User: The target is Leucine Rich repeats (2 copies) from Rubripirellula lacrimiformis.
Target sequence: MNKSQRLRYLASAIEGSGAKANDAYGIDAHESQLADRHVVALAGWADLQFLIANFSRITNFSLPLICEFGRLTDLAIGGTRITDSAIRSAKFPDSITHLSLSDIPLTESSVENIR
Starting antibody, heavy and light variable domains: VH: EVQLVESGGGLIQPGGSLRLSCVVSGFSVGKLILSWIRQAPGKGLEWVSVIIGKSSINYADSVKGRFTISRDSSQNTLYLQMNSLRAEDTAVYYCARYDAELFAWGQGTLVTVSS VL: DIQMTQSPSPLSASVGDRVTITCQASQDINDVVNWYQQKPGKAPKLLIHDADTLHAGVPSRFSGSGSGTDFTFTISSLQPEDIATYYCQQFLDQSSTFGGGTKVEIK

Predicted structure:
């Protein structure tokens, strides 16, 4: 897919959420209505590099799908409906260089898992 | 609209094994959030297992170690392997998926565990 | 595991009555609750998702409310076709669980 085709695919997947596809590799969904259904639609596309979803509507059901984005470098999920229990068992991709979990109360187990 | 069709139910003796299938039309099961939910005759709904993406799997305590959820994305089929069956496993088994603001349910398949 | 305690069960009411069903979660689950209607011999049908959002095509007499641990489902004016069993479901954890159900009958 060329860049224009990728942008159209991303825009279709997030339609109705208030999120924006700012380039062919990233989604800015902070303070949006992005929900698990949009993450399911995105899961068909493996090239995603950043997902800024803090203060959106996603739940623990999204996190395993998000972690399957093997090229994901930047992830923000603080202030969502994601909890410690999902973080504790998550298998974050090795590509992550920036992870924001602000406003999620974490147990020691979760802190150990994300190191 | 996505259709879910369960099969593989039947009468089995305690200690026996059965494999349930759920065919999901129109999509690869590897991209979906899929669950097994059961309902004993005259009783309420009980969650059994979920698979999210490629390999994120959880089980209810009552079936853990005896049941195995899996999928075959080339045939769009979800499976539930049920081993060491007990009388209390008697139920209608539904497959369900979470997508687009909708938990879509199949019609169910009856499993009867009786001597 | 998150327990969902649903009441009443069962419930009898007359056509036109306001019907209220409640669910209490064993811990704070935000608004991560669905409500289902199930008629005999059929799979459950989603009515309300995310505690208060009416699913497409569902009549406006159905509504939901609540956040945290206490959730309410209401039928504003009971119709004969609303005879069914109603279930709440939490889906905060991936091990989602259901309330025990409320069978609604006409007097």
């Amino acid at each position: 897919m060329n860049k224009s085709q990728r942008l159209r695919y991303l825009a279709s997947a997030i339609e109705g959420s208030g999120a924006k596809a700012n380039d062919a590799y990233g989604i800015d969904a902070h303070e949006s209505q992005l929900a698990d259904r949009h993450v399911v639609a995105l899961a068909g596309w493996a090239d995603l590099q950043f997902l800024i979803a803090n203060f959106s509507r996603i739940t623990n059901f999204s996190l395993p799908l998000i972690c399957e984005f093997g090229r994901l470098t930047d992830l923000a999920i603080g202030g969502t409906r994601i909890t410690d229990s999902a973080i504790r068992s998550a298998k974050f991709p090795d590509s992550i260089t920036h992870l924001s979990l602000s406003d999620i109360p974490l147990t020691e187990s979760s802190v150990e898992n994300i190191r | 609209e996505v259709q879910l069709v369960e099969s593989g139910g039947g009468l089995i003796q305690p200690g026996g094994s059965l494999r349930l299938s759920c065919v999901v039309s129109g999509f690869s099961v590897g991209k979906l959030i899929l669950s097994w939910i059961r309902q004993a005759p005259g009783k309420g709904l009980e969650w059994v297992s979920v698979i999210i993406g490629k390999s994120s799997i959880n089980y209810a305590d009552s079936v853990k170690g005896r049941f195995t959820i899996s999928r075959d994305s080339s045939q769009n089929t979800l499976y539930l392997q049920m081993n060491s069956l007990r009388a209390e496993d008697t139920a209608v088994y539904y497959c369900a998926r979470y997508d687009a603001e909708l938990f879509a349910w199949g019609q169910g398949t009856l499993v009867t565990v009786s001597s | 595991d998150i327990q969902m305690t649903q009441s009443p069960s069962p419930l009898s009411a007359s056509v036109g009555d306001r019907v209220t069903i409640t669910c209490q979660a064993s811990q704070d689950i935000n608004d991560v609750v669905n409500w289902y209607q199930q008629k005999p011999g059929k799979a459950p049908k989603l009515l309300i998702h995310d505690a208060d959002t009416l699913h497409a095509g569902v009549p406006s007499r159905f509504s939901g409310s609540g956040s945290g641990t206490d959730f309410t489902f209401t039928i504003s004016s009971l119709q004969p076709e609303d005879i069914a069993t109603y279930y709440c479901q939490q889906f905060l954890d991936q091990s989602s669980t259901f309330g025990g159900g409320t069978k609604v009958e006409i007097k």
All structures and binding outcomes here are computed from modelled complexes, not measured, and residues are numbered sequentially along each chain. The first candidate combines heavy p.Lys31Gly, light p.Asn30Tyr and light p.Gln94Glu. In the starting reference, heavy Lys31 (CDR-H1) sits against target Gly44 and light Asn30 (CDR-L1) against target Arg81. Light Gln94 (CDR-L3) lies on target Asn60 and Phe61, and its side chain hydrogen-bonds to the Asn60 backbone. What happens?

Advisor: Predicted affinity is essentially unchanged, so the reference stays. Gly31 only grazes target Val40, Tyr30 still covers Arg81, and Glu94 keeps slight contact with Asn60 and Phe61 but loses the hydrogen bond. Light Asp50 moves its salt bridge from target Arg81 to Arg37 and Arg57. These new charge pairs may offset what is lost.

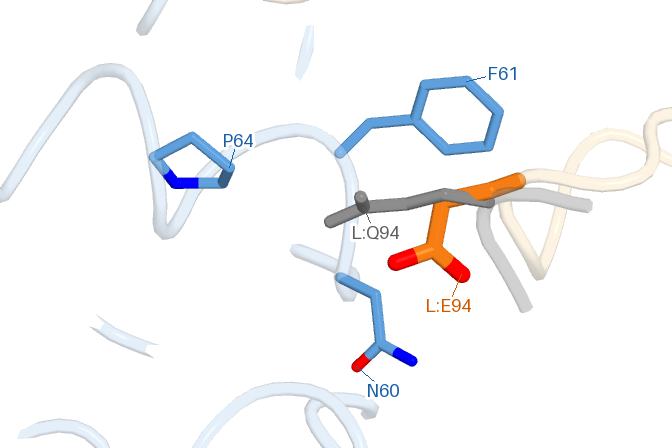
Light p.Gln94Glu near target Asn60, Phe61 and Pro64, with the old side chain gray, the new one orange and target residues blue. These views use one predicted model apiece and draw its polar contacts as dashes; the text follows the consensus of the predictions, so the two can differ.

User: What about heavy p.Asp99Ser, light p.Asp31Ser and light p.Leu92Met together? Heavy Asp99 (CDR-H3) has slight contact with target Arg37 and Val40. Light Asp31 (CDR-L1) forms salt bridges with target Arg57 and Arg81. Light Leu92 (CDR-L3) touches target Thr83, and its backbone hydrogen-bonds to Asn60.

Advisor: This candidate is expected to reduce affinity, and the reference stays. Ser99 behaves like Asp99, Ser31 keeps only a hydrogen bond to Arg81, and Met92 shifts onto Arg81, giving up its Asn60 and Thr83 contacts. Replacing a charged partner of two arginines with a neutral one is a plausible cause, but the three replacements are not separated.

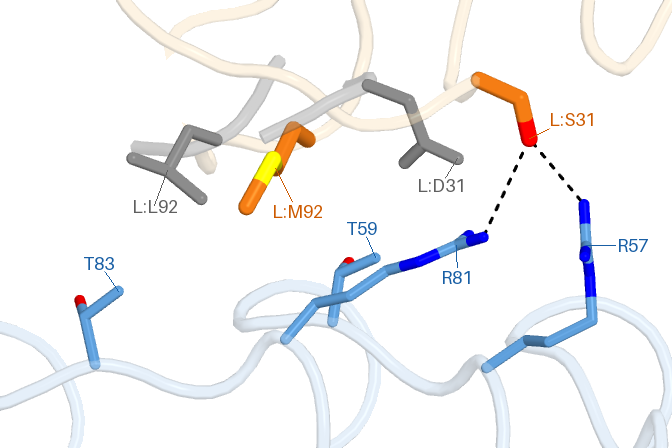
Light p.Leu92Met and p.Asp31Ser near target Arg57, Thr59, Arg81 and Thr83.

User: Now a single replacement, heavy p.Ala100Gly in CDR-H3. Ala100 makes only slight contact with target Arg37.

Advisor: Predicted affinity is higher, and this candidate becomes the new reference. The Gly100 backbone now hydrogen-bonds to the Arg37 backbone, while heavy Ile33 loses its contact with target Val40. Having no side chain probably helps the loop settle close to the target.

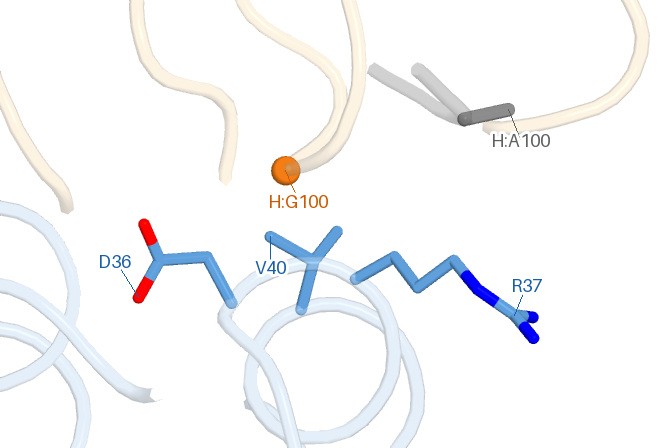
Heavy p.Ala100Gly near target Asp36, Arg37 and Val40, with the old binder laid onto the new pose.

User: With Gly100 in place, take heavy p.Ser56Arg in CDR-H2. Ser56 rests against target Pro64.

Advisor: The modelled interface deteriorates, so Ser56 remains. Arg56 still touches Pro64 and adds a hydrogen bond to target Ser89, but heavy Glu101 loses its salt bridge with Arg37. The new bond apparently does not repay that loss; a long charged side chain may suit this spot poorly.

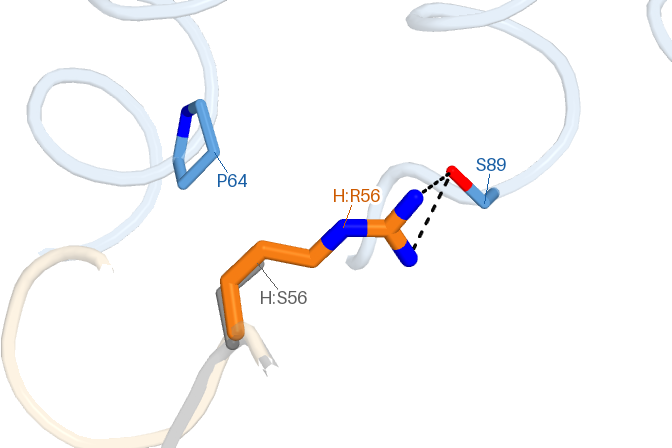
Heavy p.Ser56Arg near target Pro64 and Ser89.

User: And light p.Asp50Tyr, in CDR-L2? Asp50 forms a salt bridge with target Arg81.

Advisor: Predicted affinity holds level, and the reference keeps Asp50. Tyr50 makes slight contact with target Asp36, Arg57 and Thr59, the salt bridge is gone, and light Asn30 leaves Arg81. Light Asp31 still offers Arg81 a negative charge, which may be why the loss is tolerated.

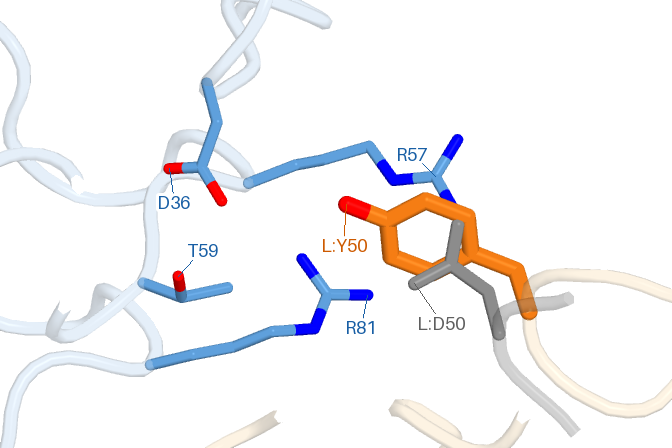
Light p.Asp50Tyr near target Asp36, Arg57, Thr59 and Arg81.

User: Next, heavy p.Ile33Gly with light p.Asp31Tyr and light p.Leu92Asn. Heavy Ile33 (CDR-H1) lies on target Phe61 and Leu65. Light Asp31 pairs with Arg57 and Arg81, and light Leu92 touches Thr83 with its backbone bonded to Asn60.

Advisor: Predicted affinity falls sharply, and the reference stands. The whole pose shifts. Gly33 has no lasting contact, Tyr31 lies on Arg57 and hydrogen-bonds to its backbone, and Asn92 only grazes Thr59, Asn60 and Phe61. Heavy Ile52 also leaves Pro64, and heavy Tyr98 leaves Asp36. Losing greasy surface and a negative charge together probably hurts, though the shares are unknown.

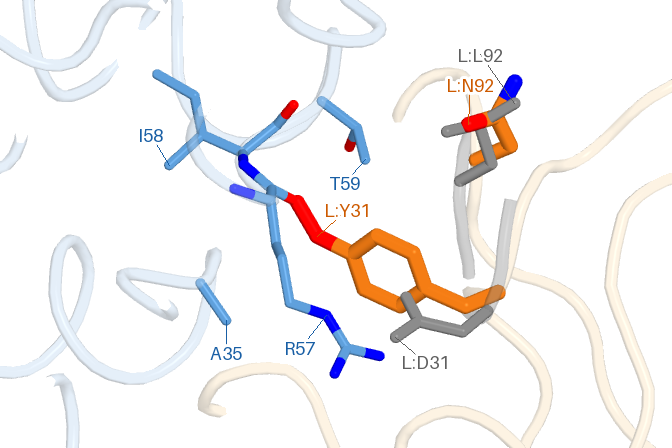
Light p.Asp31Tyr and p.Leu92Asn near target Ala35, Arg57, Ile58 and Thr59, with the old binder laid onto the new pose.

User: Back to CDR-H3: heavy p.Gly100Thr. Gly100 holds that backbone hydrogen bond with Arg37.

Advisor: Predicted affinity decreases, so Gly100 stays. Thr100 makes slight contact with target Arg37 and Ala41, without the backbone bond. Heavy Glu101 loses Arg37 altogether, although Ile33 regains Val40. Added bulk at position 100 likely crowds the loop, in line with the Ala100 comparison.

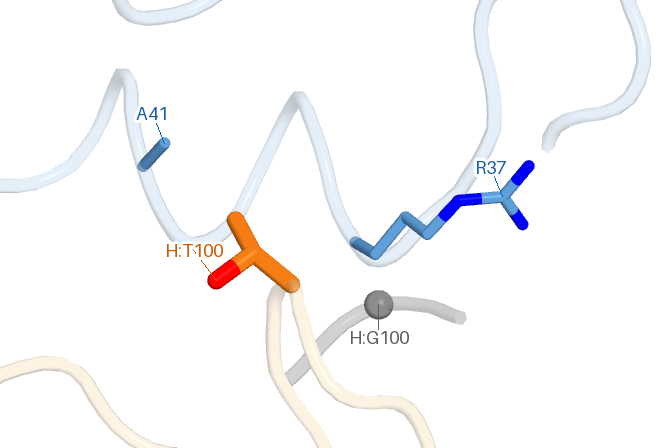
Heavy p.Gly100Thr near target Arg37 and Ala41, with the old binder laid onto the new pose.

User: How about heavy p.Ile52Leu, heavy p.Ser56Gly and light p.Asp93Asn? Heavy Ile52 (CDR-H2) covers target Phe61, Pro64 and Leu65, heavy Ser56 rests on Pro64, and light Asp93 (CDR-L3) hydrogen-bonds to target Ser85.

Advisor: This candidate is expected to reduce affinity greatly, and the reference is kept. Leu52 touches the same three residues, Gly56 loses Pro64, and Asn93 drops the Ser85 bond, leaving slight contact with Asn60 and Phe61. Those two losses may matter, but a subtle misfit of Leu52 cannot be excluded.

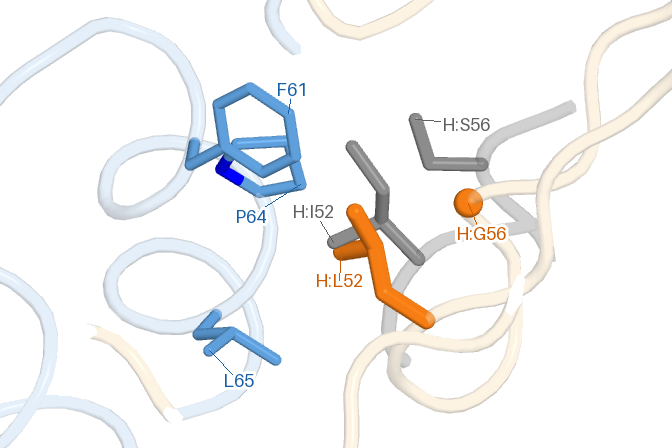
Heavy p.Ile52Leu and p.Ser56Gly near target Phe61, Pro64 and Leu65.

User: Then heavy p.Val29Lys, heavy p.Tyr98Trp and light p.Phe91Met. Heavy Val29 (CDR-H1) has no lasting contact. Heavy Tyr98 (CDR-H3) lies on target Asp36 and Phe61 and hydrogen-bonds to Asp36, while light Phe91 (CDR-L3) sits against Phe61.

Advisor: The modelled interface improves, and all three replacements enter the new reference. Trp98 and Met91 both sit against Phe61, and Lys29 still lacks a lasting contact. Heavy Leu32 gains target Ala43, while the Asp36 contacts and the Gly100 backbone bond disappear. Broader nonpolar cover around Phe61 may explain the gain, but no single replacement can claim it.

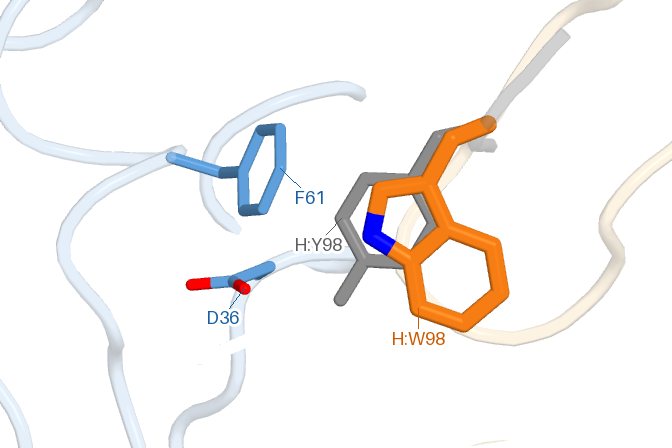
Heavy p.Tyr98Trp near target Asp36 and Phe61.

User: From this reference, try heavy p.Ile33Val, light p.Asp50Asn and light p.Ser96Val. Ile33 lies on Phe61 and Leu65, Asp50 pairs with Arg81, and light Ser96 (CDR-L3) grazes Phe61.

Advisor: Predicted affinity is much lower, and the reference does not change. Val33 keeps Phe61 but loses Leu65, Asn50 touches nothing lastingly, and Val96 settles on Phe61. Light Asp31 also loses Arg57, and light Val32 loses Arg81. A shorter side chain at 33 and a missing charge at 50 are both plausible contributors.

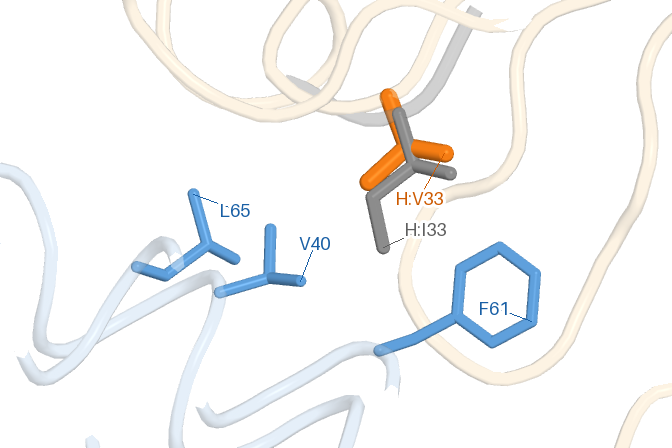
Heavy p.Ile33Val near target Val40, Phe61 and Leu65.

User: What of heavy p.Gly30Pro, heavy p.Trp98Tyr and light p.Val32Asp? Heavy Gly30 (CDR-H1) grazes Val40, Trp98 lies on Phe61, and light Val32 (CDR-L1) sits against Arg81.

Advisor: There is no real change in predicted affinity, and the reference remains. Pro30 rests on Val40, Tyr98 stays on Phe61, and Asp32 forms a salt bridge with Arg81. The Gly100 backbone bond returns, but Asp50 loses Arg81 and Leu32 loses Ala43. One acid seems to take over from another at Arg81.

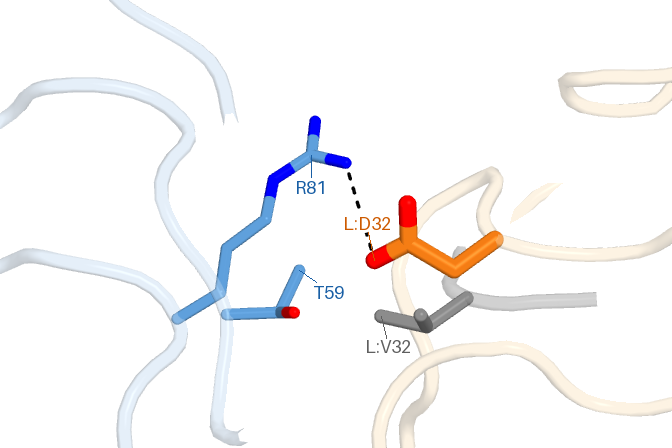
Light p.Val32Asp near target Thr59 and Arg81.

User: Consider heavy p.Ile52Phe, heavy p.Gly100Asp and light p.Asn30Asp. Ile52 covers Phe61, Pro64 and Leu65, Gly100 grazes Asp36 and Arg37, and Asn30 sits against Arg81.

Advisor: Predicted affinity drops steeply, and the reference is retained. The model does not settle on a trustworthy arrangement, so new contacts cannot be read. Extra bulk at 52 and 100 is a reasonable suspicion, no more.

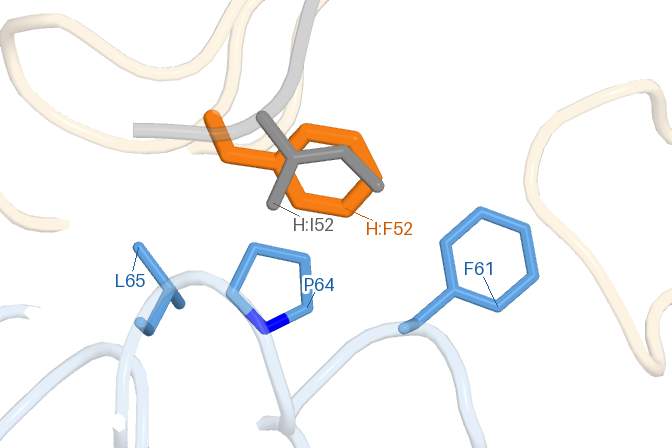
Heavy p.Ile52Phe near target Phe61, Pro64 and Leu65.

User: Suppose three earlier residues return: heavy p.Trp98Tyr, heavy p.Gly100Ala and light p.Met91Phe. Trp98 and Met91 both lie on Phe61, and Gly100 grazes Asp36 and Arg37.

Advisor: This is expected to reduce affinity by a large margin, so the reference holds. Tyr98 moves to Asp36, Ala100 grazes Arg37, and Phe91 stays on Phe61. Glu101 loses Arg37 and Gln94 loses packing against Asn60, while Ile33 gains Val40. Weaker cover of Phe61 and a bulkier residue 100 may both contribute.

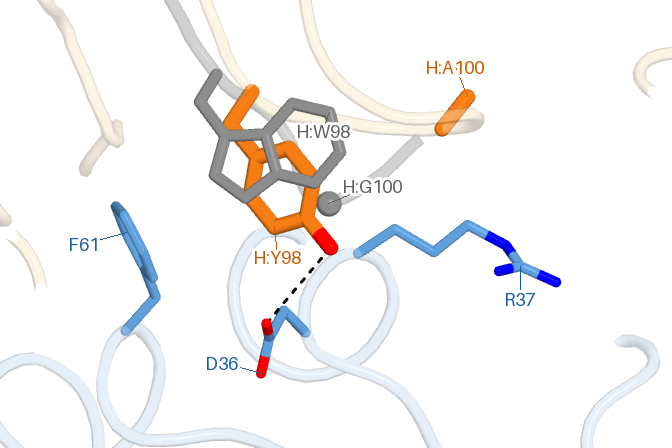
Heavy p.Trp98Tyr and p.Gly100Ala near target Asp36, Arg37 and Phe61.

User: And heavy p.Gly30Pro alone, where Gly30 only grazes Val40?

Advisor: Predicted affinity stays about where it was, and Gly30 is kept. Pro30 rests more fully on Val40, but this small nonpolar contact seems to add little.

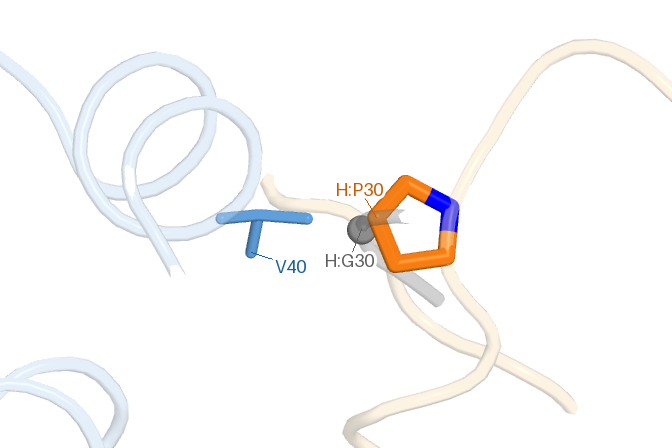
Heavy p.Gly30Pro near target Val40.

User: Light p.Gln94Glu by itself, then? Gln94 packs against Asn60 and hydrogen-bonds to its backbone.

Advisor: Predicted affinity is lower, and Gln94 stays. Glu94 only grazes Asn60, Phe61 and Pro64. Heavy Lys29 gains hydrogen bonds to target Tyr9 and the Ala41 backbone, evidently without compensating. Losing the neutral amide's bond is the likely cost, though the same replacement was tolerated in the first candidate's different setting.

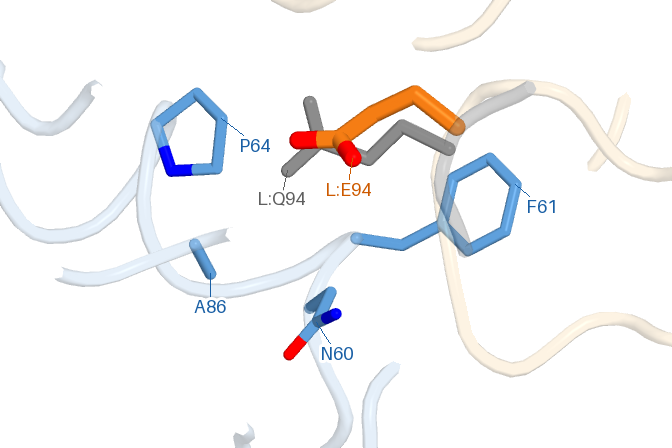
Light p.Gln94Glu near target Asn60, Phe61, Pro64 and Ala86.

User: Finally for CDR-H2, heavy p.Ile52Phe alone. Ile52 covers Phe61, Pro64 and Leu65.

Advisor: Predicted affinity falls far below the reference, which keeps Ile52. Phe52 retains Pro64 and Leu65 but loses Phe61. Heavy Leu32 leaves Ala43 and Leu65, and Ile33 leaves Leu65. The larger, flat ring probably fits this nonpolar patch badly and disturbs its neighbours.

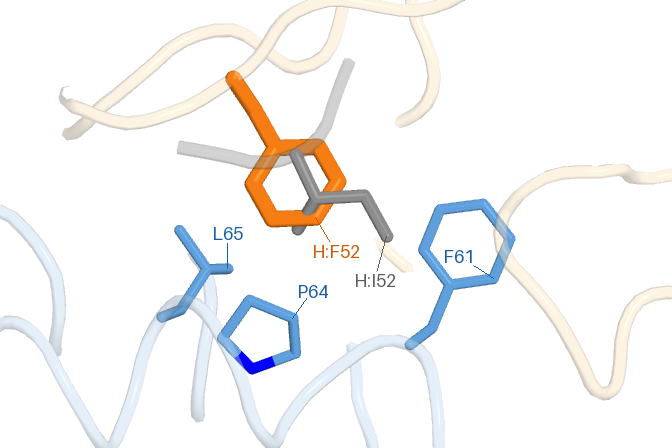
Heavy p.Ile52Phe near target Phe61, Pro64 and Leu65.

User: Which design is best overall, and what does this target want from a binder?

Advisor: The best is the reference carrying heavy p.Ala100Gly, p.Val29Lys and p.Tyr98Trp with light p.Phe91Met. Its predicted affinity is far higher than the starting antibody's.
Final sequence: VH: EVQLVESGGGLIQPGGSLRLSCVVSGFSKGKLILSWIRQAPGKGLEWVSVIIGKSSINYADSVKGRFTISRDSSQNTLYLQMNSLRAEDTAVYYCARWDGELFAWGQGTLVTVSS VL: DIQMTQSPSPLSASVGDRVTITCQASQDINDVVNWYQQKPGKAPKLLIHDADTLHAGVPSRFSGSGSGTDFTFTISSLQPEDIATYYCQQMLDQSSTFGGGTKVEIK

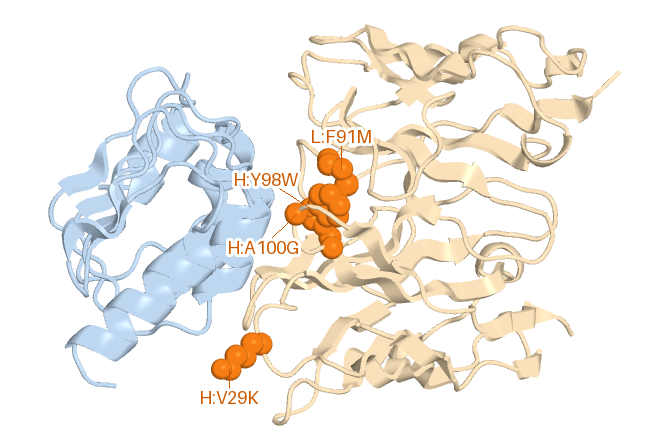
The whole final complex, with the target pale blue, the binder pale orange and the side chains that differ from the start as orange spheres.

The predictions favor a nonpolar heavy-chain centre over target Phe61, Pro64 and Leu65. Position 52 wants Ile: Phe fails alone, and Leu fails in a combination. Ile33 also looks valuable, though Gly and Val were tried only alongside other replacements. Nonpolar residues at heavy 98 and light 91 should cover Phe61; Trp98 with Met91 is favored, but Tyr98 is tolerated in one combination.

Heavy 100 wants Gly, since Ala and Thr are each predicted to be worse in direct comparison. Heavy 56 suits a small Ser better than Arg, and Gly there appears only in a losing combination.

On the light chain, acids suit target Arg57 and Arg81. Asp31 seems the one to keep, although its replacements were never isolated, while Asp50 can become Tyr without predicted loss. Gln94 is best left neutral in the final setting, where it bonds to the Asn60 backbone. Avoid bulk at heavy 52 and 100, and avoid trading established contacts for a lone new hydrogen bond.